# A minibinder for a helical face of a Bacilli integrase-domain protein

A phenylalanine lies on the surface of the target, an integrase catalytic domain-containing protein from Bacilli, in a largely helical site bordered by arginines and glutamates. Facing it is a helical minibinder of 93 residues. All structures here are computed, and every effect on binding is a prediction drawn from them, not a measurement.

Target sequence: MIHYRKILELHDEGISFRGISASTGNSRQKVTEIIGLAERKGLVCPLEEEMTDKWIEEFLFPEKSLEGSGRQPLDFDYIHKELAKPNVTLSLLHHEYEAACRANQKIPYSYRSFLRHYSRYDYLLFSNRSQWMA

Starting binder: MSELEEIIDKMADLYIKLVKAETGREQFEAMSKLSEVNEDYAALVGKPLDLYPPLEEIMGKEDELDKGSEEEQRKRYKEFISKLVDQHIKENQ

Predicted complex (target, then binder):
Amino acid sequence: MIHYRKILELHDEGISFRGISASTGNSRQKVTEIIGLAERKGLVCPLEEEMTDKWIEEFLFPEKSLEGSGRQPLDFDYIHKELAKPNVTLSLLHHEYEAACRANQKIPYSYRSFLRHYSRYDYLLFSNRSQWMA
Amino acid sequence: MSELEEIIDKMADLYIKLVKAETGREQFEAMSKLSEVNEDYAALVGKPLDLYPPLEEIMGKEDELDKGSEEEQRKRYKEFISKLVDQHIKENQ
């Protein structure tokens, strides 16, 4: 696993691409790719605690299709709308998702993976809401 | 020399400095100057370049681009930037 979090934090501290490459063992090309994608996608330091290396990898390189993994896709719009209802929790929605996966003979995301994927979706929505609808 | 050719020359020189930067200060200085030149470019063409994709491509072609004398290297970087600018202008039309 590439140390994505460390790369972004070192860059924020003012360490050069060469210094980051030497410190993390990644090529300068890879370091540059990661930093450039983070800037383009609005991923800024300081990083939230939930933004693990796995979280950042999936945020920057989303080309891994949920459908291509053998796992049932997550319907984030549905999840977001359901969470607005009283007494609906992410735990409940994950339980329903697991049941649907068994019915479809698909492997479900674990609860932790489910939360991580929804966290990334929610982060993107928060960025849009920062425009203030005044 | 046209204003666009002068901008391409400046960008090529700055990308060389950026690739060769060893310290965060050297890197920041080159990046800041490249941003200033990109403002001149945007004023001329109507839209700024995204400066990261060329850098990551250069980092992947370093063995090819950095061969030979400084003059030969500068020529290859100019050709690379010139192709980027041509493509960027076509897409902006």

That phenylalanine, target F17, meets binder Q27 and M31 from helix 2 and L55 from helix 3. The end of binder helix 1 and the following loop form backbone hydrogen bonds with target S16, R18 and R28, while helix 3 runs along target residues 28 to 39. Each step mutates the template, meaning the best design so far.

## Helix 3 and the start of helix 2

Step 1 pairs E22D with L55K, and as far as predicted binding goes, the pair is severely detrimental. In the template, binder E22 lies against target R18, and binder L55 covers target F17 and T32. The mutant has no reliable placement. Putting a charge on a hydrophobic contact is a plausible cause, although the shorter loop acid may contribute.

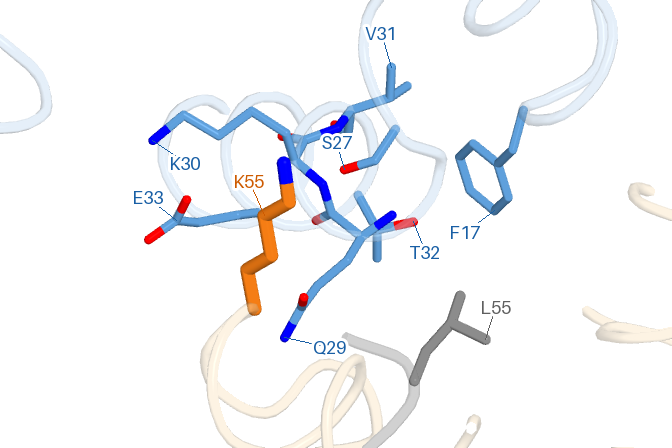
L55K, overlaid on the earlier pose, near target F17 and T32, with the old side chain gray, the new one orange and target residues blue. These views use one predicted model apiece and draw its polar contacts as dashes; only those that persist from model to model count as bonds in the text.

Step 2 introduces G24Y and Y52R, and predicted binding heads steeply downward. Binder G24, on helix 2, grazes target G14 and S16, while binder Y52 rests on target I35, G36 and E39 and hydrogen bonds to E39. No convincing complex emerges. Arginine could in principle pair with that glutamate, but it lacks tyrosine's broad ring; either mutation could be responsible.

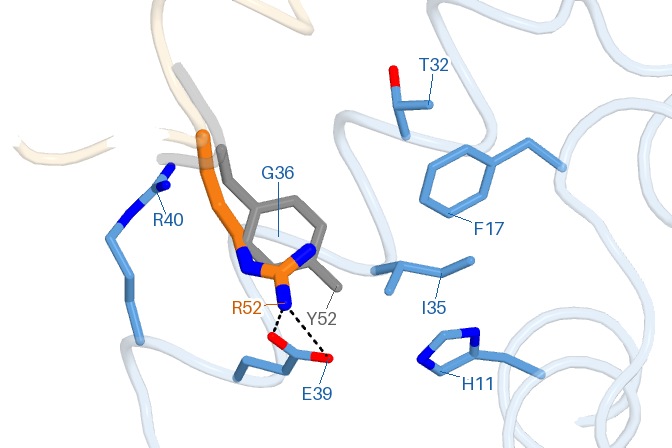
Y52R beside target I35, G36, E39 and R40.

With G24L alone, in step 3, the binder is expected to underperform the template by a wide margin. The glycine sits just within reach of target G14 and S16, and leucine leaves the binding mode unresolved. There may be no room for a bulky side chain, or the backbone may need glycine's flexibility. Either would also fit the tyrosine in step 2.

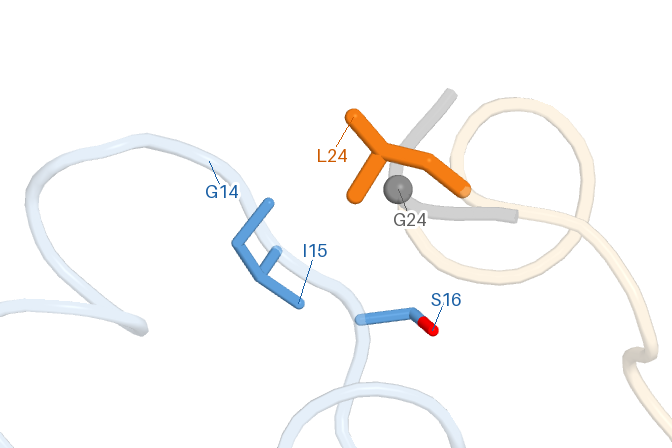
G24L next to target G14, I15 and S16.

The L18Q and M59K mutant of step 4 is predicted to bind far less avidly than the template. Binder L18, on helix 1, only brushes target F17, whereas binder M59 lies along target R28 and Q29. The mutant cannot be placed with confidence. Lysine may be repelled by the arginine, and glutamine may disturb the binder's own hydrophobic packing.

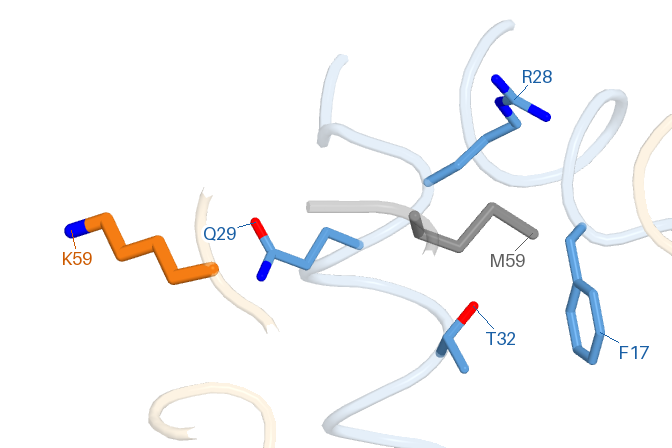
M59K, overlaid on the earlier pose, with target R28, Q29 and T32.

Step 5 combines M59Q and G60N, which are about neutral for modelled binding. Binder Q59 keeps methionine's contacts with target R28 and Q29 and adds a hydrogen bond to target T32. Binder N60 meets target Q29 more fully than glycine does. The new polar contacts may only repay the cost of displacing water. Neither mutation is kept.

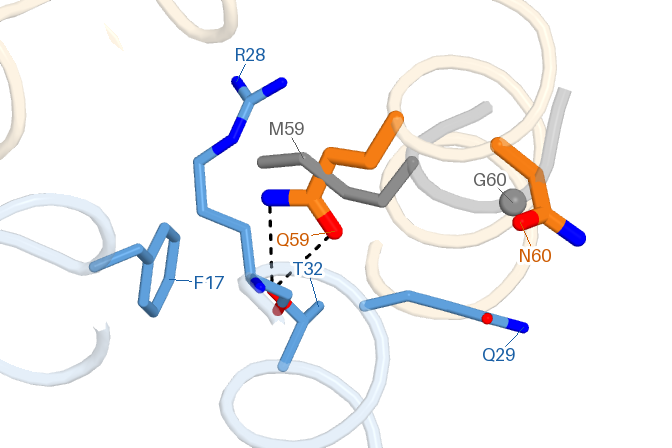
M59Q and G60N facing target R28, Q29 and T32.

For Y52Q with E62D, in step 6, the direction of predicted binding is downward. Binder Q52 touches target G36 and hydrogen bonds to the backbone of target T32, but gives up target I35 and E39. Binder D62 preserves the salt bridge to target R28, and binder E56 gains a backbone hydrogen bond to target Q29. The missing ring seems the likelier cause, though it is not tested alone.

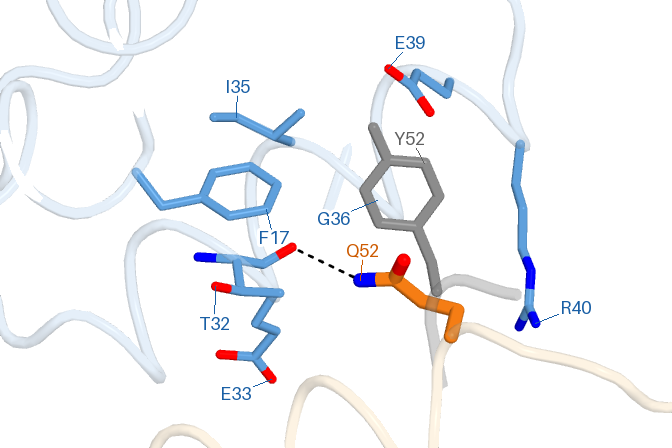
Y52Q among target T32, I35, G36 and E39.

## Around target F17 and R18

As long as it carries K20Y, the mutation of step 7, the binder is expected to outbind the template. Lysine and tyrosine alike make only glancing contact with target R18 from the end of helix 1, so the contacts do not explain the gain. Removing a positive charge near an arginine might help. The K20Y design becomes the template.

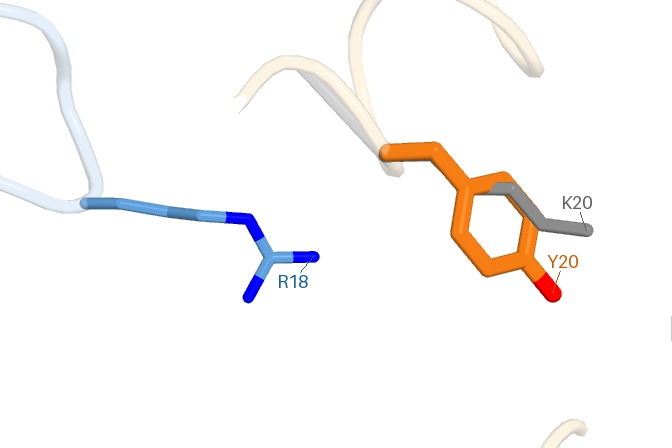
K20Y near target R18.

The A21T and M31F mutant of step 8 is computed to bind less avidly than this new template. Binder T21 retains the loop's backbone hydrogen bond to target R18. In the template, binder M31 contacts target F17 and also W132 and M133, near the target's C terminus; its replacement merely skims F17. Binder L18, L51 and Y52 lose target W132 as well. A rigid ring may fit less well than flexible methionine, although threonine could share the blame.

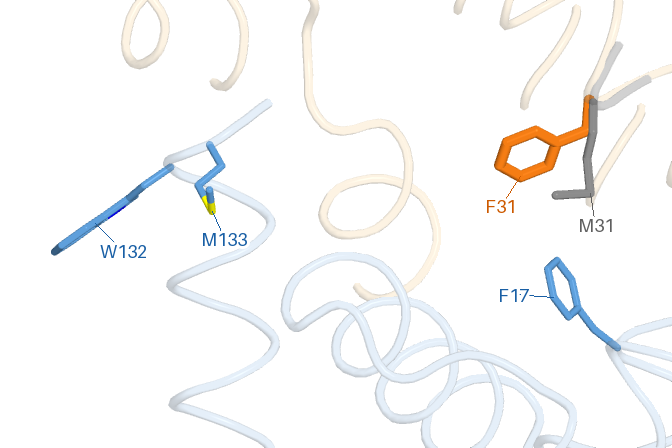
M31F with target F17, W132 and M133.

Step 9 makes the single mutation L55Y, which is strongly detrimental to predicted binding. Tyrosine still contacts target F17 and T32, and binder E56 gains a backbone hydrogen bond to target Q29, so lost contacts are not the explanation. Taken with the lysine of step 1, this suggests a snug, nonpolar space that suits leucine better than anything larger or more polar.

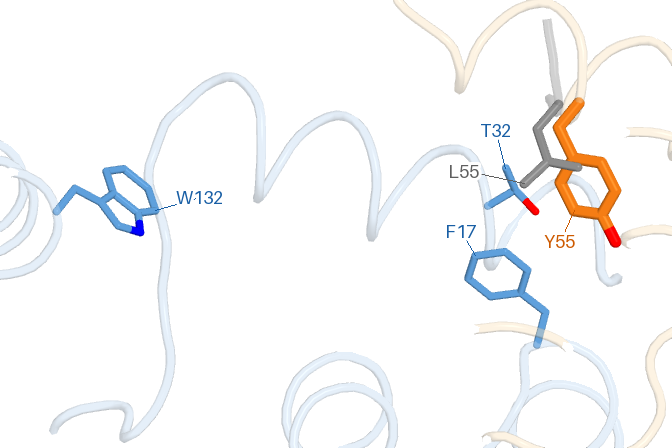
L55Y against target F17, T32 and W132.

Step 10 brings A21K and E62L, and computed binding falls sharply. In the template, binder A21 hydrogen bonds through its backbone to target R18, and binder E62 forms a salt bridge with target R28. The mutant finds no dependable orientation. Both mutations make the binder more positive opposite these arginines, which is probably unfavorable.

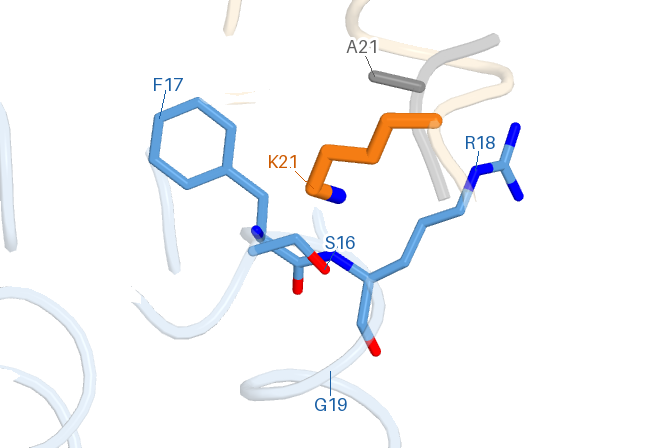
A21K, overlaid on the earlier pose, beside target S16, F17 and R18.

With Q27R and F28I, in step 11, the binder is predicted to fall far short of the template. Binder Q27 normally nestles against target S16 and F17 and hydrogen bonds to the F17 backbone, while binder F28 touches target M133. No trustworthy arrangement remains. Arginine may be unable to reproduce the amide's geometry, but its effect cannot be separated from the loss of the neighboring ring.

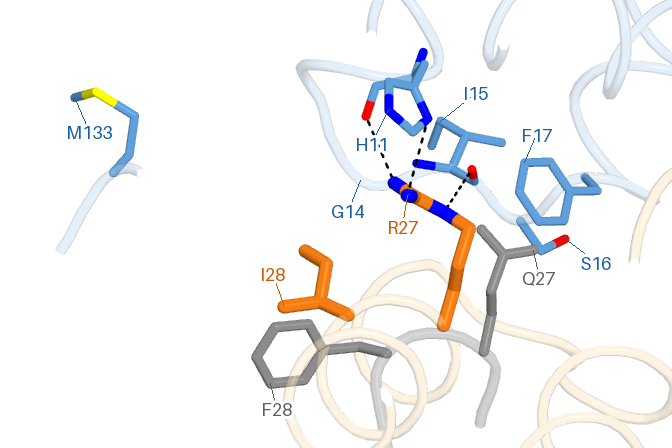
Q27R and F28I near target H11, G14, S16, F17 and M133.

## Along the target helix from R28 to E39

The G24R and E56Q mutant of step 12 is expected to bind much less avidly than the template. Binder E56 sits close to target E33, so an amide should relieve a repulsion, yet the modelled complex is uncertain. Given step 3, suspicion falls on replacing the binder glycine beside target G14 and S16.

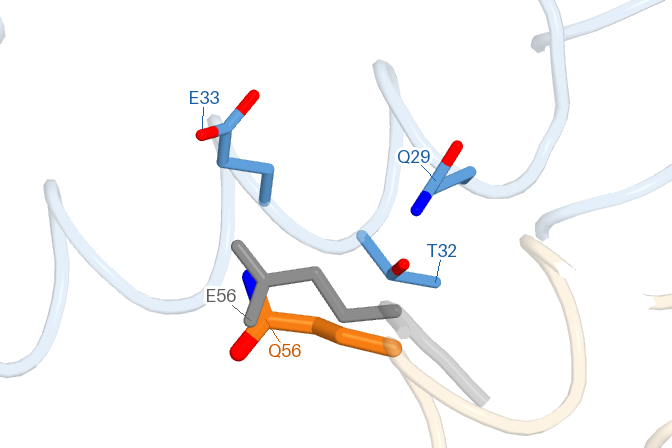
E56Q opposite target Q29, T32 and E33.

Step 13 joins L34F with E56Y, and for predicted binding the pair is beneficial. Binder Y56 removes the like charge near target E33, lies against both Q29 and E33, and makes a backbone hydrogen bond to Q29. Binder position 34 goes from grazing target W132 to having no persistent contact.

Elsewhere, binder F28 gains target H11 and G14, binder Y52 gains target F17, and binder L18 and M31 let go of target W132. The tyrosine offers the more direct explanation, but F34 could act by repacking the binder. Both mutations join K20Y in the template.

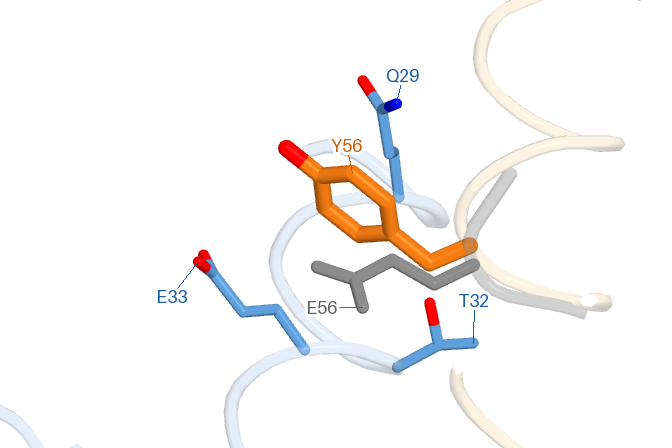
E56Y alongside target Q29, T32 and E33.

In step 14, Q27G and M59Y send predicted binding far downward. Glycine removes the side chain that engages target S16 and F17, and it tends to destabilize helices. Tyrosine puts a stiff ring where methionine follows target R28, Q29 and T32. With no credible bound structure, either explanation remains open.

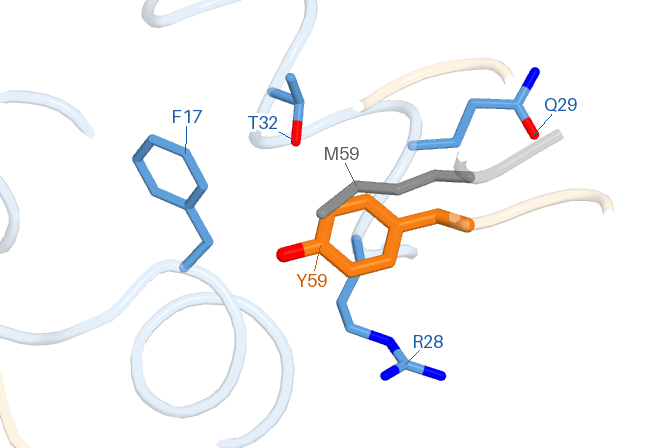
M59Y with target F17, R28, Q29 and T32.

Carrying Y20W and Y52L, in step 15, the binder is expected to trail the template badly. Binder position 20 stays at the fringe of target R18. Binder L52 keeps target F17, T32, I35 and G36 but loses both packing and the hydrogen bond with E39. Binder F28 also parts from target H11 and G14, and binder M59 from target T32. As in step 6, reaching target E39 appears to matter, though again a second mutation is present.

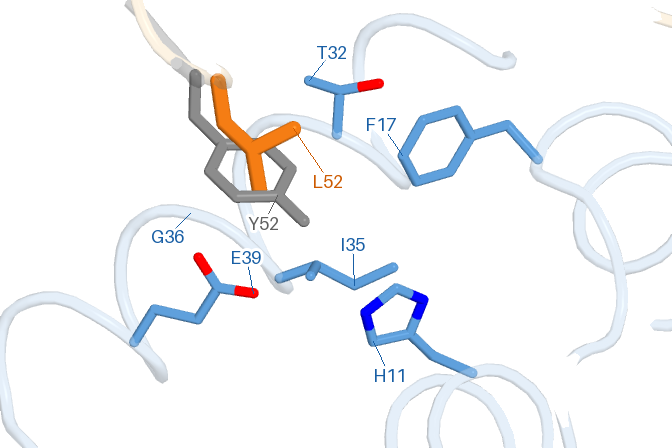
Y52L among target F17, T32, I35, G36 and E39.

## The arginine flank and the surface around target Q29

The Y20K mutant of step 16 is predicted to bind about as avidly as the template. The restored lysine, like the tyrosine, scarcely reaches target R18, so the advantage in step 7 seems to depend on context. Binder F28 loses target H11 and G14 without evident cost, suggesting that those contacts are dispensable. The template retains Y20.

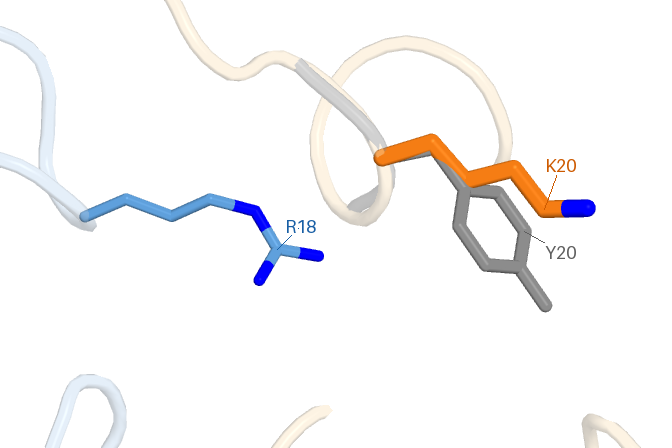
Y20K near target R18.

Step 17 couples Q27A with Y56W, a highly detrimental combination for modelled binding. Alanine cannot supply glutamine's hydrogen bond to the backbone of target F17, and tryptophan may be too large for tyrosine's place on target Q29 and E33. The binder's position becomes uncertain, as in the other pairs that replace its Q27.

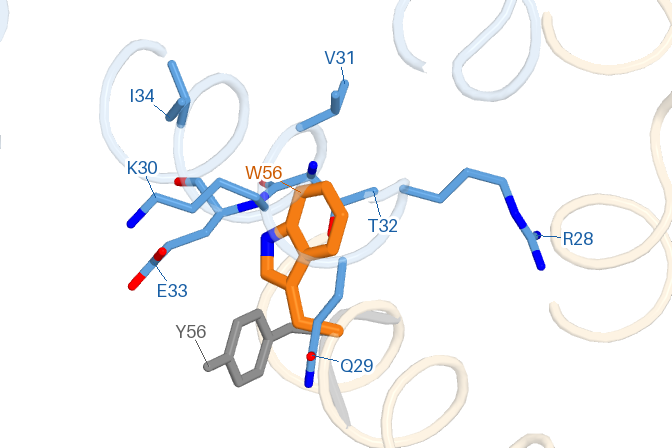
Y56W, overlaid on the earlier pose, near target Q29, T32 and E33.

With A21Y and E62W, in step 18, predicted binding drops steeply. The backbone hydrogen bond to target R18 and the salt bridge to target R28 give way to a different pose. Binder Y21 now meets target L90, Y118, S119, D122 and Y123, and binder W62 meets target R116, H117 and R120. These contacts probably reflect loss of the original fit more than a useful second site.

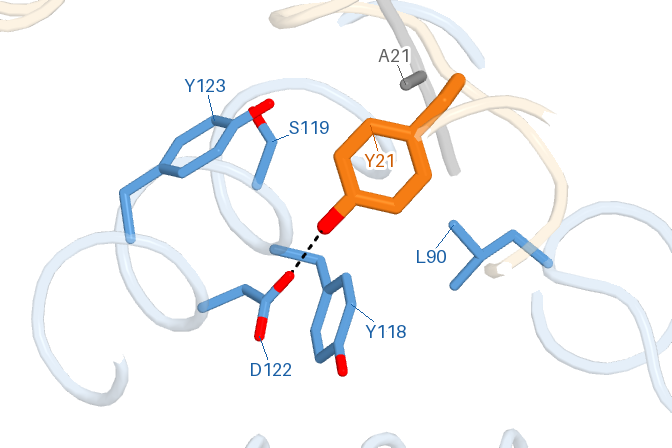
A21Y, with the old binder overlaid on the new pose, among target L90, Y118, S119, D122 and Y123.

Given Y56R, in step 19, the binder is expected to underperform the template. Arginine keeps the contacts with target Q29 and E33, including the backbone hydrogen bond, but no salt bridge appears. Binder F28 loses target H11 and G14, which costs little in step 16. Tyrosine's ring may simply cover this surface better than a flexible, charged chain.

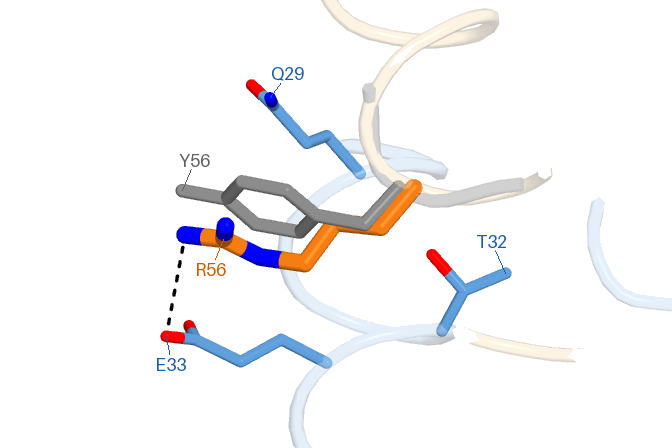
Y56R facing target Q29, T32 and E33.

## The interface as a whole

The best design is the one from step 13, carrying K20Y, L34F and E56Y. Its interface is modelled with confidence, and it is predicted to bind far better than the starting binder.

Final binder: MSELEEIIDKMADLYIKLVYAETGREQFEAMSKFSEVNEDYAALVGKPLDLYPPLYEIMGKEDELDKGSEEEQRKRYKEFISKLVDQHIKENQ

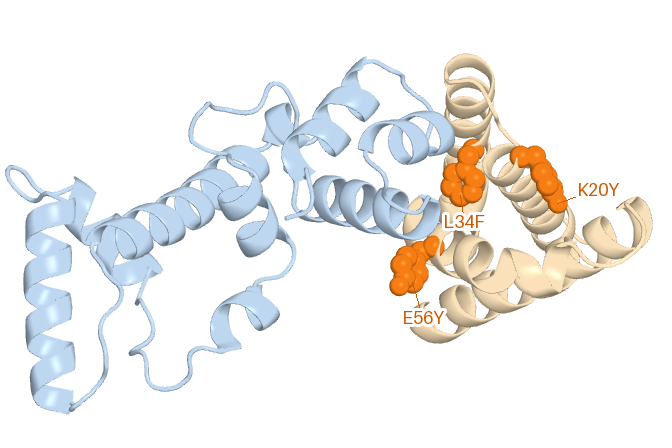
The final complex, with the target pale blue, the binder pale orange and side chains that differ from the start as orange spheres.

The predictions favor a binder that surrounds target F17 with a compact leucine at position 55, a glutamine at 27 that bonds to the target backbone, and a tyrosine at 52 that extends to target E39. They also favor glycine at binder position 24 and tyrosine at 56, over target Q29 and E33. Single mutations support the choices at 24, 55 and 56, whereas those at 27 and 52 rest on pairs.

Near the target's arginines, the favored binder keeps the backbone hydrogen bonds of residues 19, 21 and 22. Paired mutations further suggest alanine at 21, methionine at 31, a flexible, uncharged side chain at 59 and an acid at 62 for target R28. Binder position 20 accepts tyrosine or lysine. The changes to avoid, by these predictions, are bulk at 24, a charge or large ring at 55, arginine in place of tyrosine at 56, and replacement of Q27, Y52 or the acid at 62.